# Reading an antibody interface on a bacterial carrier domain

Ser37 is the residue to find first on this target. In carrier proteins, the serine of the Asp-Ser-Leu motif is where the phosphopantetheine arm attaches. Around it lie greasy residues such as Leu31, Phe40, Val44, Phe56 and Tyr64, and acidic ones: Glu48, Asp54, Asp60 and Glu61.

The target is a carrier domain-containing protein from Bacteria. The binder is an antibody Fv, with heavy chain HC and light chain LC, each numbered sequentially from its own first residue. Every structure and binding effect here comes from a structure prediction model and its rating of the interface; nothing is measured.

Target sequence: MKEKIVAIIREMAAEYGWSVVSDFSDDTVLLESGLDSLGFAILVARLEEELQYDPFSMMDEPVYPRTLGEFVAVYERYAS

Starting binder, HC then LC: VH: QVQLQHSGGGLEQPGGSLRISCAASGFTISNKAMSWVRQAPGKGLQWVSTISGDEGTTHYADSVRGRFTVSRDTSKNMVYLQMNSLRVEDTALYYCVKFSSREDFWGQGTLVTVSS VL: DIQMTQSPATLSVSPGETVTLSCRASQSIIFFVAWYRHKAGQAPMILVSGRGVRGSGAPARFSGSGYGTEFTLTITSLQSEDFAVYYCLQLFGYPFTFGQGTKVEVK

The two are predicted to dock like this:
């Protein structure tokens, strides 16, 4: 899951001309990595298209996942 | 069926202490974030505190930080709010809440009155 | 802290009308918003959350939209139970904050 999400972030960065960090770790703060709020929203929409589900519509705990690790965990929790 | 049952409300003097409780049934609070929301007379809703589901990290509104403590006992399926150094402005109806994207669970509320 | 500002403060309308309520965040909250209907003597009811997700018990006449700092709740064909106070809540960052409320009352 993490590798797929990071690959999509890099793909989007190339497409939209974003300057993102060279290394992504679980502690990477997404809104400090080169994604802004719009980039975050586009990432979620792109992941829904790729994965065919949207965990933000199903969350038991609707809290903003600040780090990459937290973000990945949200997707893994609702993966079928 | 899910229920959040309140207890422990009542009248207290400024500077006093009170503990309010919330018993959950129909779901297990383990690994669930649980929150307190209050409404003072004639006022809107105010978030008070959350205890997170994973590590039990606690968060507080500025107006209560250092005076209130949120805690839980997962073996009893209970959430608590310990209220110390009470002020008149803490007078409110207190709700125990489990937030969700689709279906929140709210208790009936318990009244806390702080007056001399 | 993130401030949530609701408008209008009060709205006087007739049953069957369509209304739009507004909520503005003091900084971007992406889509981490929830809308509640609060009737006197009852617990608040979730209506719509981020990405336009309708609450499981919420009637289809409720819809939400918005991104960033500007959010709206639309109620089509107002019913008698919709005369209540409405709140937006941001769930982006602690402390979580409600808007001050919009009262929807019968004209």
């Amino acid at each position: 899951m993490k590798e797929k999400i990071v690959a999509i972030i890099r793909e989007m960065a190339a497409e939209y001309g974003w300057s993102v960090v060279s290394d992504f770790s679980d502690d990477t703060v997404l809104l400090e990595s080169g994604l802004d709020s719009l980039g975050f929203a586009i990432l979620v929409a792109r992941l829904e298209e790729e994965l065919q589900y949207d965990p933000f519509s199903m969350m038991d705990e609707p809290v903003y996942p600040r780090t990459l690790g937290e973000f990945v965990a949200v997707y893994e929790r609702y993966a079928s | 069926q899910v229920q959040l049952q309140h207890s422990g409300g009542g009248l207290e003097q400024p500077g006093g202490s009170l503990r309010i409780s919330c018993a959950a049934s129909g779901f297990t609070i383990s690994n669930k974030a649980m929150s307190w929301v209050r409404q003072a007379p004639g006022k809107g809703l105010q978030w008070v505190s959350t205890i997170s589901g994973d590590e039990g990290t606690t968060h507080y509104a500025d107006s209560v930080r250092g005076r209130f403590t949120v805690s839980r006992d997962t073996s009893k399926n209970m959430v608590y709010l310990q209220m110390n150094s009470l002020r008149v402005e803490d007078t409110a109806l207190y709700y125990c809440v489990k937030f969700s994207s689709r279906e929140d669970f709210w208790g009936q509320g318990t009244l806390v009155t702080v007056s001399s | 802290d993130i401030q949530m500002t609701q408008s209008p403060a009060t709205l006087s309308v007739s049953p069957g009308e369509t209304v739009t309520l507004s909520c503005r965040a003091s900084q971007s909250i992406i889509f981490f918003v929830a809308w509640y209907r609060h009737k006197a003597g009852q617990a608040p009811m979730i209506l719509v959350s981020g990405r336009g997700v309708r609450g499981s018990g919420a009637p289809a006449r409720f819809s939400g939209s918005g991104y960033g700092t500007e959010f709206t709740l639309t109620i089509t064909s107002l019913q008698s139970e919709d005369f209540a106070v409405y709140y937006c809540l941001q769930l982006f960052g602690y402390p979580f904050t409600f808007g001050q409320g919009t009262k929807v009352e019968v004209k």

The starting design is the first running best. Each mutant carries one swap made on the running best of that moment.

## HC Gly53 to Tyr

HC Gly53, in CDR-H2, makes only slight contact with the target's Glu61. Rate the Gly53 to Tyr swap: helps, hurts, or neutral?

Neutral, by prediction; the running best stays as it is. Tyr53 now rests against Glu61, but this extra contact seems to add little.

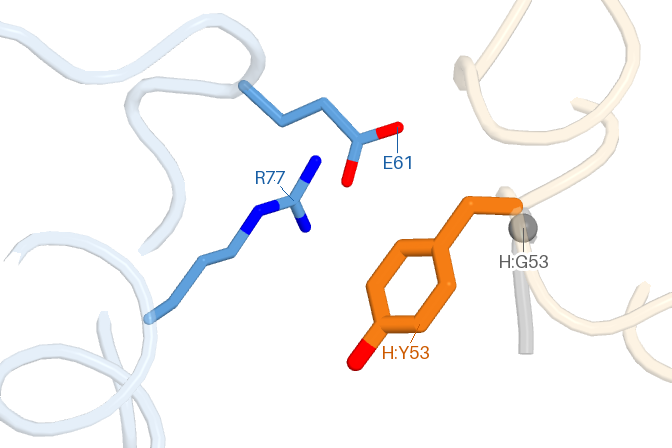
Close-up of HC Gly53 to Tyr with target residues Glu61 and Arg77; the old side chain is gray, the new one orange and the target blue. In every panel, a dashed line is a polar contact in that particular model; the description keeps to bonds found in a majority of the models.

## LC Phe31 to Val

LC Phe31, in CDR-L1, sits among the target's Phe40, Ala41, Val44 and Phe56. Choose one label for Phe31 to Val: beneficial, detrimental, or neutral.

Detrimental, with a large predicted loss, so the swap is dropped. The model no longer places residue 31 reliably against the target. Val is nonpolar too, so its smaller size and missing ring are the likely problem.

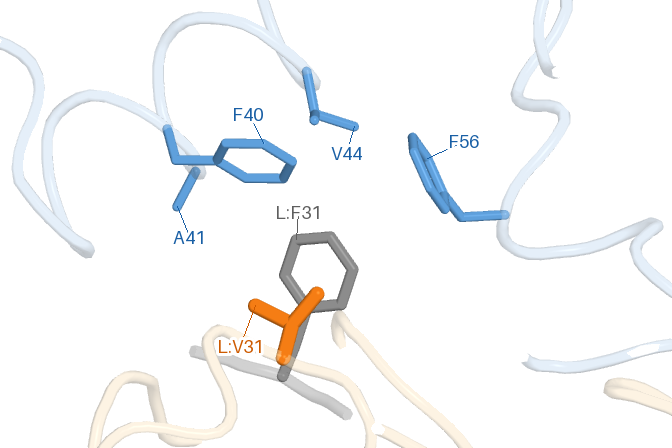
Close-up of LC Phe31 to Val with target residues Phe40, Ala41, Val44 and Phe56.

## LC Phe92 to Leu

LC Phe92, in CDR-L3, lies against the target's Leu31 and Tyr64. Explain what Phe92 to Leu does to the binding of the binder.

It is predicted to impair binding, and the running best is kept. Leu92 still meets Tyr64 but loses Leu31, and LC Phe32 nearby loses its contact with Pro65. Leu stays greasy but lacks the aromatic ring, which may be what this spot misses.

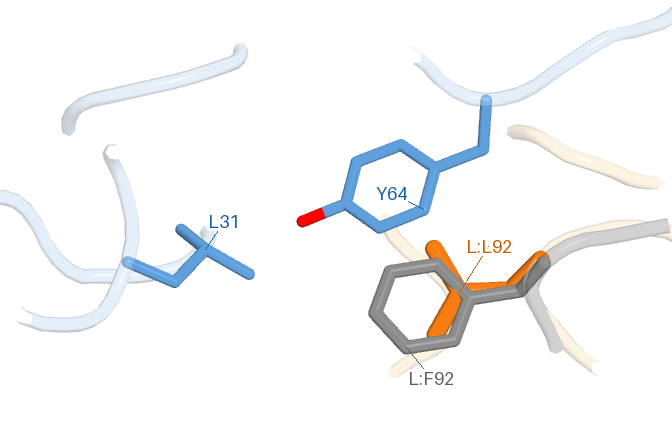
Close-up of LC Phe92 to Leu with target residues Leu31 and Tyr64.

## LC Phe31 to Thr

Back to LC Phe31 and its neighbors Phe40, Ala41, Val44 and Phe56 on the target. What verdict would you give Phe31 to Thr for binding the target?

Unfavourable; predicted binding goes down sharply, and the swap is not kept. Again the model finds no dependable position for the new side chain. Thr is both smaller and more polar than Phe, a poor match for mostly greasy surroundings.

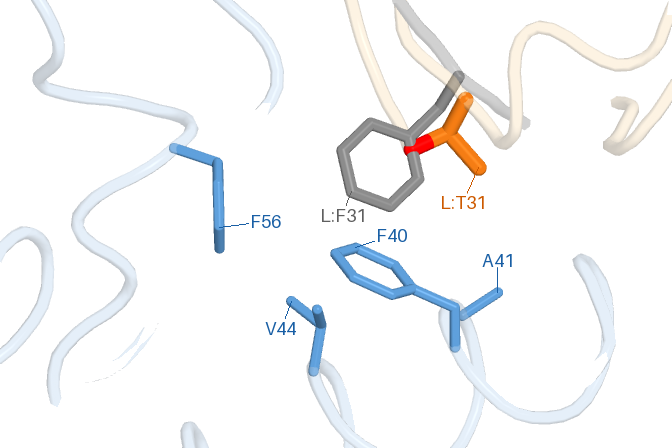
Close-up of LC Phe31 to Thr with target residues Phe40, Ala41, Val44 and Phe56.

## LC Phe32 to Asn

LC Phe32, next along CDR-L1, touches the target's Phe40, Phe56, Val63, Tyr64 and Pro65. Would swapping the running best for the Phe32 to Asn variant improve our hit against the target?

No, a severe setback by prediction; the running best stands. Asn32 has no reliable placement at the interface. A polar amide probably cannot replace an aromatic ring among these largely nonpolar residues.

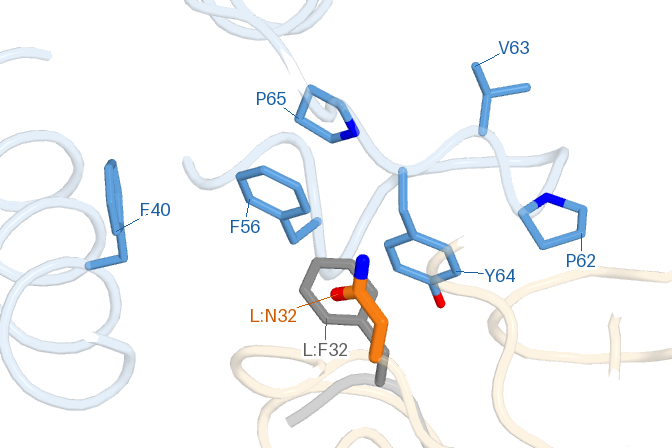
Close-up of LC Phe32 to Asn with target residues Phe40, Phe56, Pro62, Val63, Tyr64 and Pro65.

## LC Arg51 to Asn

LC Arg51, in CDR-L2, forms salt bridges with the target's Glu48 and Asp54 and also lies against Val44 and Asp54. Rate the Arg51 to Asn swap: helps, hurts, or neutral?

It hurts, and the predicted drop is large, so Arg51 stays. The model cannot position Asn51 with confidence. Asn is neutral, so it cannot form salt bridges with those acids, which likely accounts for much of the loss.

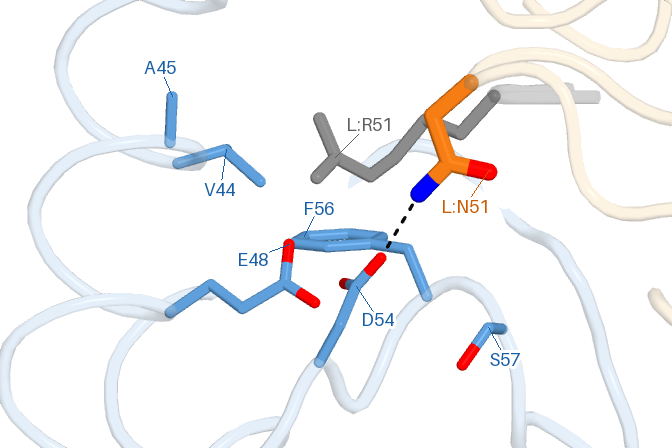
Close-up of LC Arg51 to Asn with target residues Val44, Ala45, Glu48, Asp54, Phe56 and Ser57.

## LC Phe92 to Asp

LC Phe92 still sits against the target's Leu31 and Tyr64. Choose one label for Phe92 to Asp: beneficial, detrimental, or neutral.

Detrimental, far below the running best in the prediction, and set aside. Asp92 gets no trustworthy pose. A negative charge is probably unwelcome where a ring had been resting on Leu31 and Tyr64.

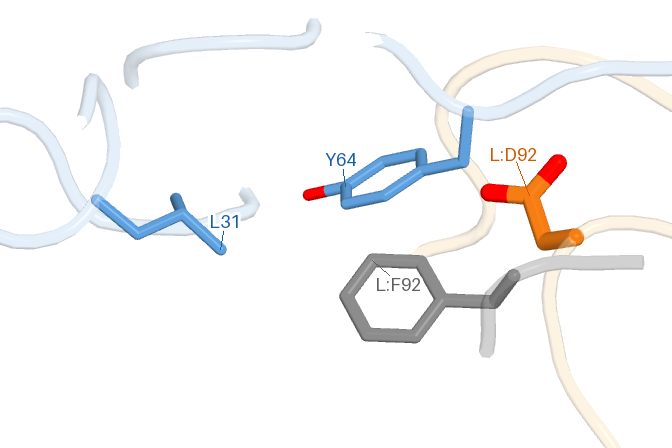
Close-up of LC Phe92 to Asp with target residues Leu31 and Tyr64.

## HC Arg102 to Thr

HC Arg102, in CDR-H3, only grazes the target's Ser57. Explain what Arg102 to Thr does to the binding of the binder.

It leaves predicted binding about unchanged, and the running best is not replaced. Thr102 grazes Ser57 just as lightly. With so little contact before or after, there is probably little to lose here.

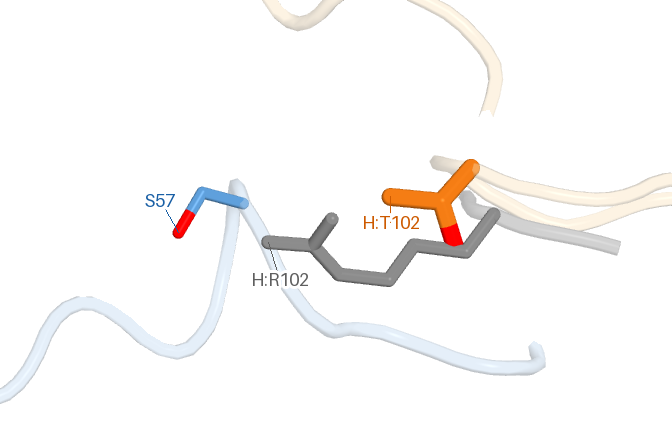
Close-up of HC Arg102 to Thr with target residue Ser57.

## LC Ile30 to Trp

LC Ile30, in CDR-L1, nestles against the target's Leu31, Ser37, Phe40 and Tyr64. What verdict would you give Ile30 to Trp for binding the target?

Unfavourable; binding is predicted to fall steeply, and Ile30 is retained. Trp30 has no settled position in the model. Trp is greasy but much larger than Ile, so the likely trouble is bulk.

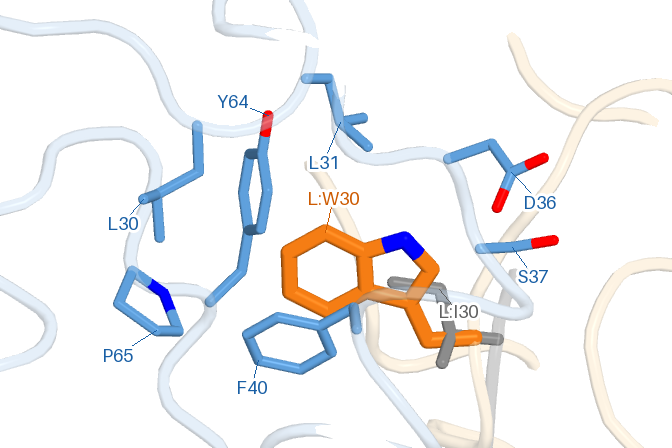
Close-up of LC Ile30 to Trp with target residues Leu30, Leu31, Asp36, Ser37, Phe40, Tyr64 and Pro65.

## HC Ser101 to Val

HC Ser101, in CDR-H3, uses its side chain to hydrogen-bond the backbone of the target's Phe56 and Met59, and also pairs backbone to backbone with Met59. Would swapping the running best for the Ser101 to Val variant improve our hit against the target?

Yes, a predicted improvement, and this mutant becomes the running best. Val101 gives up the side-chain hydrogen bonds, keeps the backbone pairing, and rests on Ser57 and Met59. Its larger, nonpolar side chain probably suits Met59 better.

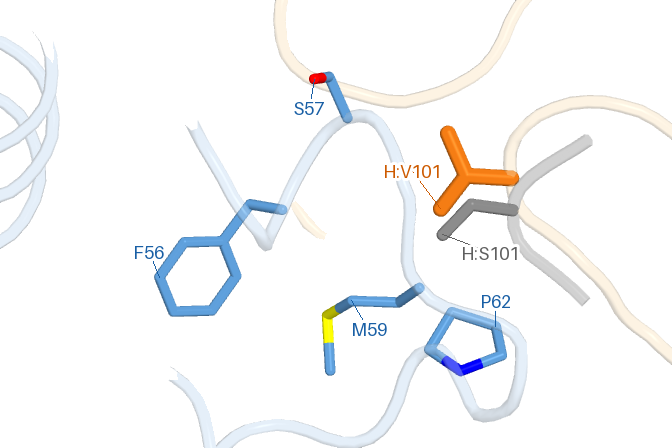
Close-up of HC Ser101 to Val with target residues Phe56, Ser57, Met59 and Pro62.

## LC Ser28 to Tyr

LC Ser28, in CDR-L1, hydrogen-bonds the target's Ser37. Rate the Ser28 to Tyr swap: helps, hurts, or neutral?

It hurts, according to the prediction, and the running best keeps Ser28. Tyr28 leans on Ser37 without the hydrogen bond. The much larger side chain may simply be too big for this spot.

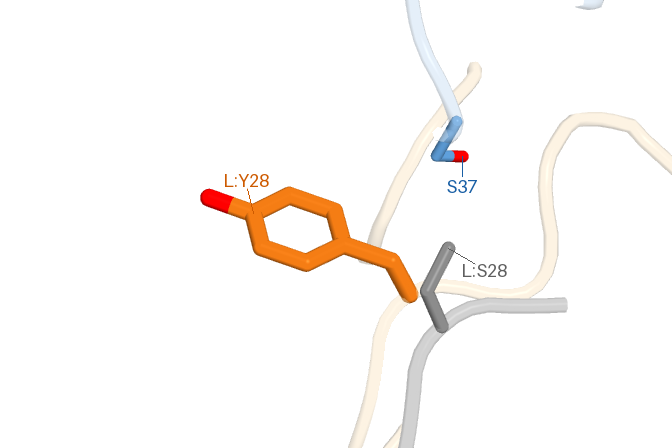
Close-up of LC Ser28 to Tyr with target residue Ser37.

## HC Ser100 to Ala

HC Ser100, beside Val101 in CDR-H3, hydrogen-bonds the backbone of the target's Met59 through its side chain. Choose one label for Ser100 to Ala: beneficial, detrimental, or neutral.

Beneficial, by prediction, and carried forward as the new running best. Ala100 rests against Asp60 instead, while LC Tyr67 loses its contact with Ala41. A hydrogen bond disappears and the ranking still rises, which these contacts do not explain.

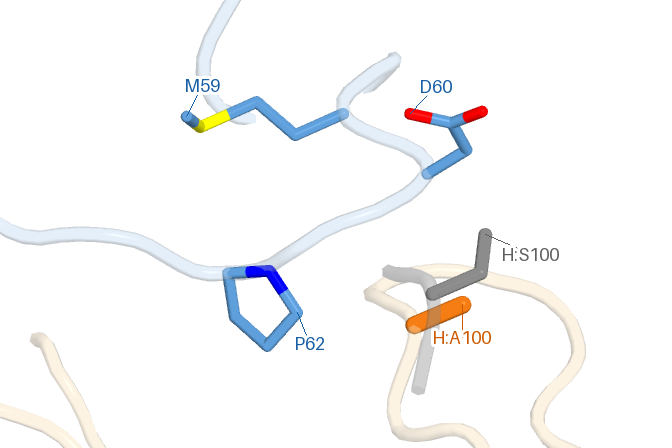
Close-up of HC Ser100 to Ala with target residues Met59, Asp60 and Pro62.

## LC Ser28 to Gly

LC Ser28 still hydrogen-bonds the target's Ser37. Explain what Ser28 to Gly does to the binding of the binder.

It is predicted to enhance binding, and the mutant becomes the running best. Gly28 only just reaches Ser37, but the backbone of LC Ile30 now hydrogen-bonds that serine. On HC, Lys98 gains a salt bridge with Asp60 while losing a hydrogen bond to its backbone, and Val101 pairs with Asp60 backbone to backbone; Lys32 loses its salt bridge with Asp60, and Ala33 its contact with Glu61. A small residue may suit position 28, but with so many shifts the cause stays uncertain.

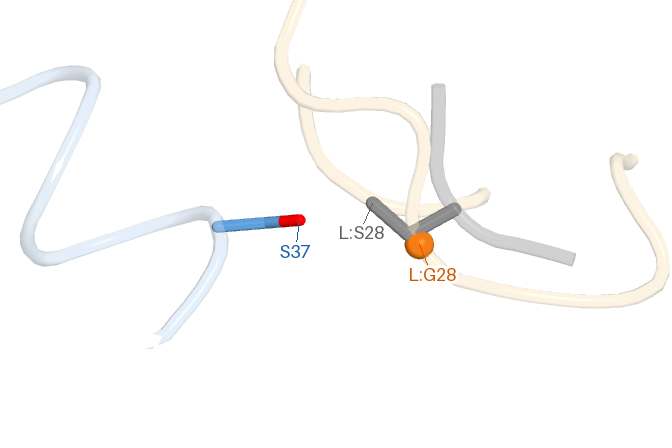
Close-up of LC Ser28 to Gly with target residue Ser37.

## LC Phe32 to Gly

In this running best, LC Phe32 touches the target's Phe56, Val63 and Tyr64. What verdict would you give Phe32 to Gly for binding the target?

Unfavourable; predicted binding goes down by a wide margin, and Phe32 stays. Gly32 holds no stable contact. LC Phe31 picks up Tyr64 and LC Arg51 picks up Phe56, but LC Ile30 loses Tyr64 and its backbone hydrogen bond to Ser37, and HC Ala100 loses Asp60. Removing the whole side chain probably leaves a gap that the neighbors do not make good.

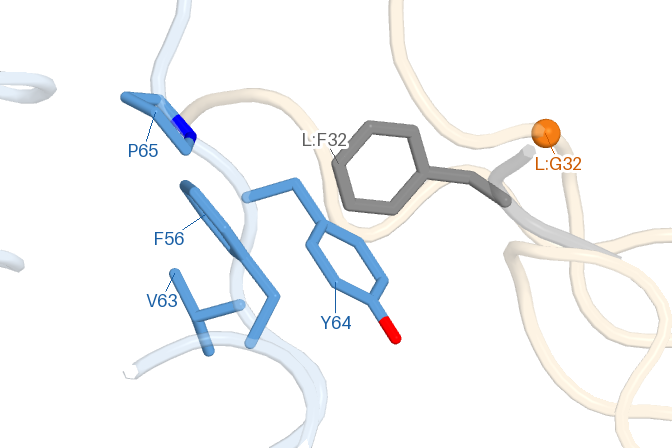
Close-up of LC Phe32 to Gly with target residues Phe56, Val63, Tyr64 and Pro65.

## HC Val101 to Thr

HC Val101 now lies against the target's Met59 and Pro62 and pairs backbone to backbone with Asp60. Would swapping the running best for the Val101 to Thr variant improve our hit against the target?

No, it's a lateral change in the prediction, and Val101 remains. Thr101 keeps the backbone pairing and trades the greasy contacts for side-chain hydrogen bonds to the backbone of Met59 and Asp60. Thr is close to Val in size, so gain and loss may roughly cancel.

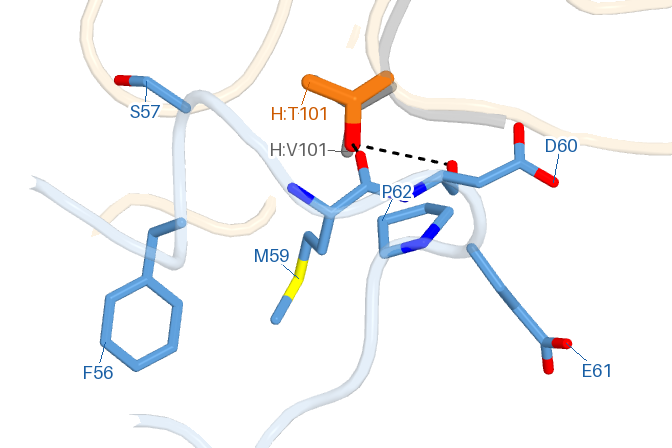
Close-up of HC Val101 to Thr with target residues Phe56, Ser57, Met59, Asp60, Glu61 and Pro62.

## LC Phe32 to Ile

LC Phe32 again, against the target's Phe56, Val63 and Tyr64. Rate the Phe32 to Ile swap: helps, hurts, or neutral?

It hurts badly, by prediction, and the running best is unchanged. Ile32 keeps only Tyr64, and LC Ile30 loses Leu31. Since Ile is itself greasy, the aromatic ring seems to be what matters.

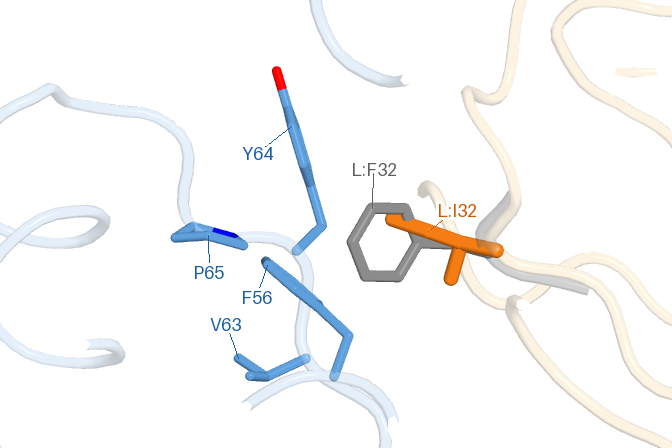
Close-up of LC Phe32 to Ile with target residues Phe56, Val63, Tyr64 and Pro65.

## LC Phe31 to Trp

LC Phe31 now sits against the target's Ala41, Val44 and Phe56. Choose one label for Phe31 to Trp: beneficial, detrimental, or neutral.

Detrimental, with a large predicted loss, and not adopted. Trp31 keeps those neighbors and adds Phe40, yet LC Arg51 no longer rests on Val44 or Asp54. The bigger ring system may be crowding its surroundings.

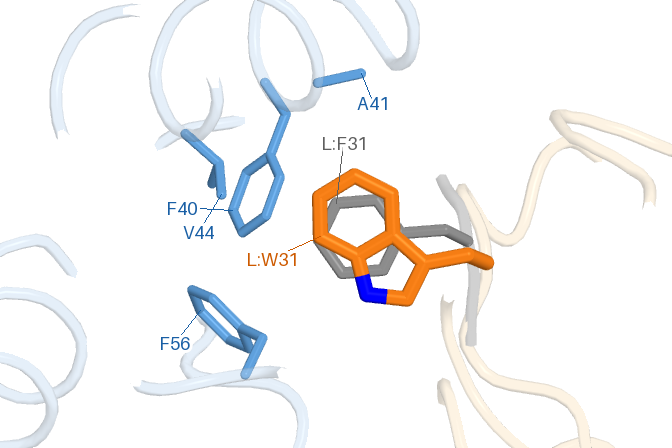
Close-up of LC Phe31 to Trp with target residues Phe40, Ala41, Val44 and Phe56.

## The best design

The overall best is the starting design plus HC Ser101 to Val, HC Ser100 to Ala and LC Ser28 to Gly. It is predicted to be far better than the start, with a confidently modelled interface.

Final binder, HC then LC: VH: QVQLQHSGGGLEQPGGSLRISCAASGFTISNKAMSWVRQAPGKGLQWVSTISGDEGTTHYADSVRGRFTVSRDTSKNMVYLQMNSLRVEDTALYYCVKFAVREDFWGQGTLVTVSS VL: DIQMTQSPATLSVSPGETVTLSCRASQGIIFFVAWYRHKAGQAPMILVSGRGVRGSGAPARFSGSGYGTEFTLTITSLQSEDFAVYYCLQLFGYPFTFGQGTKVEVK

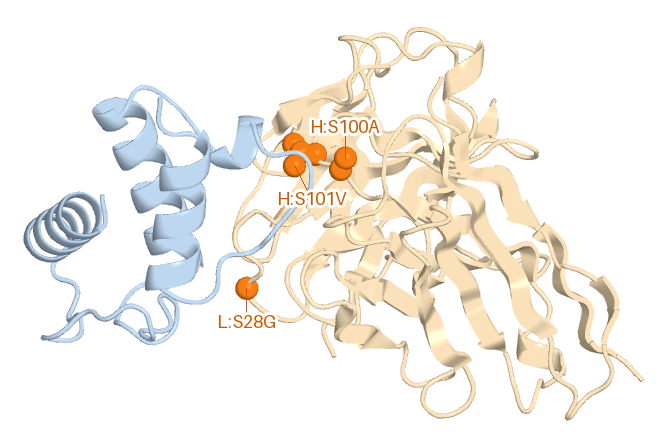
The whole final complex, with the target pale blue, the binder pale orange, and the side chains that differ from the start shown as orange spheres.

## What this target wants from a binder

The predictions favor a light chain that presents aromatic rings to the greasy surface. LC positions 31 and 32 both want Phe: smaller side chains cost heavily at each, and Trp does too at 31. LC position 92 also favors Phe, with Leu worse and Asp much worse. LC Ile30 suits its place, where Trp is too much.

Charge matters at LC position 51, where Arg faces Glu48 and Asp54 and neutral Asn fares far worse. HC Lys98 meets Asp60 in the final model, a sensible pairing of opposite charges, though no swap tests it.

In CDR-H3, position 101 favors Val over Ser, and Thr does about as well as Val. Position 100 favors Ala over Ser, for reasons that remain unclear. Near Ser37, LC position 28 favors Gly over Ser and disfavors Tyr, which hints at a need for smallness. HC positions 53 and 102 look tolerant of the swaps tried.

What to avoid, then, is polar or shrunken replacements for the LC aromatics, oversized side chains at LC 28, 30 and 31, and loss of the positive charge at LC 51. Nor should a hydrogen bond be assumed worth keeping: in these predictions, some are given up in designs that rank higher.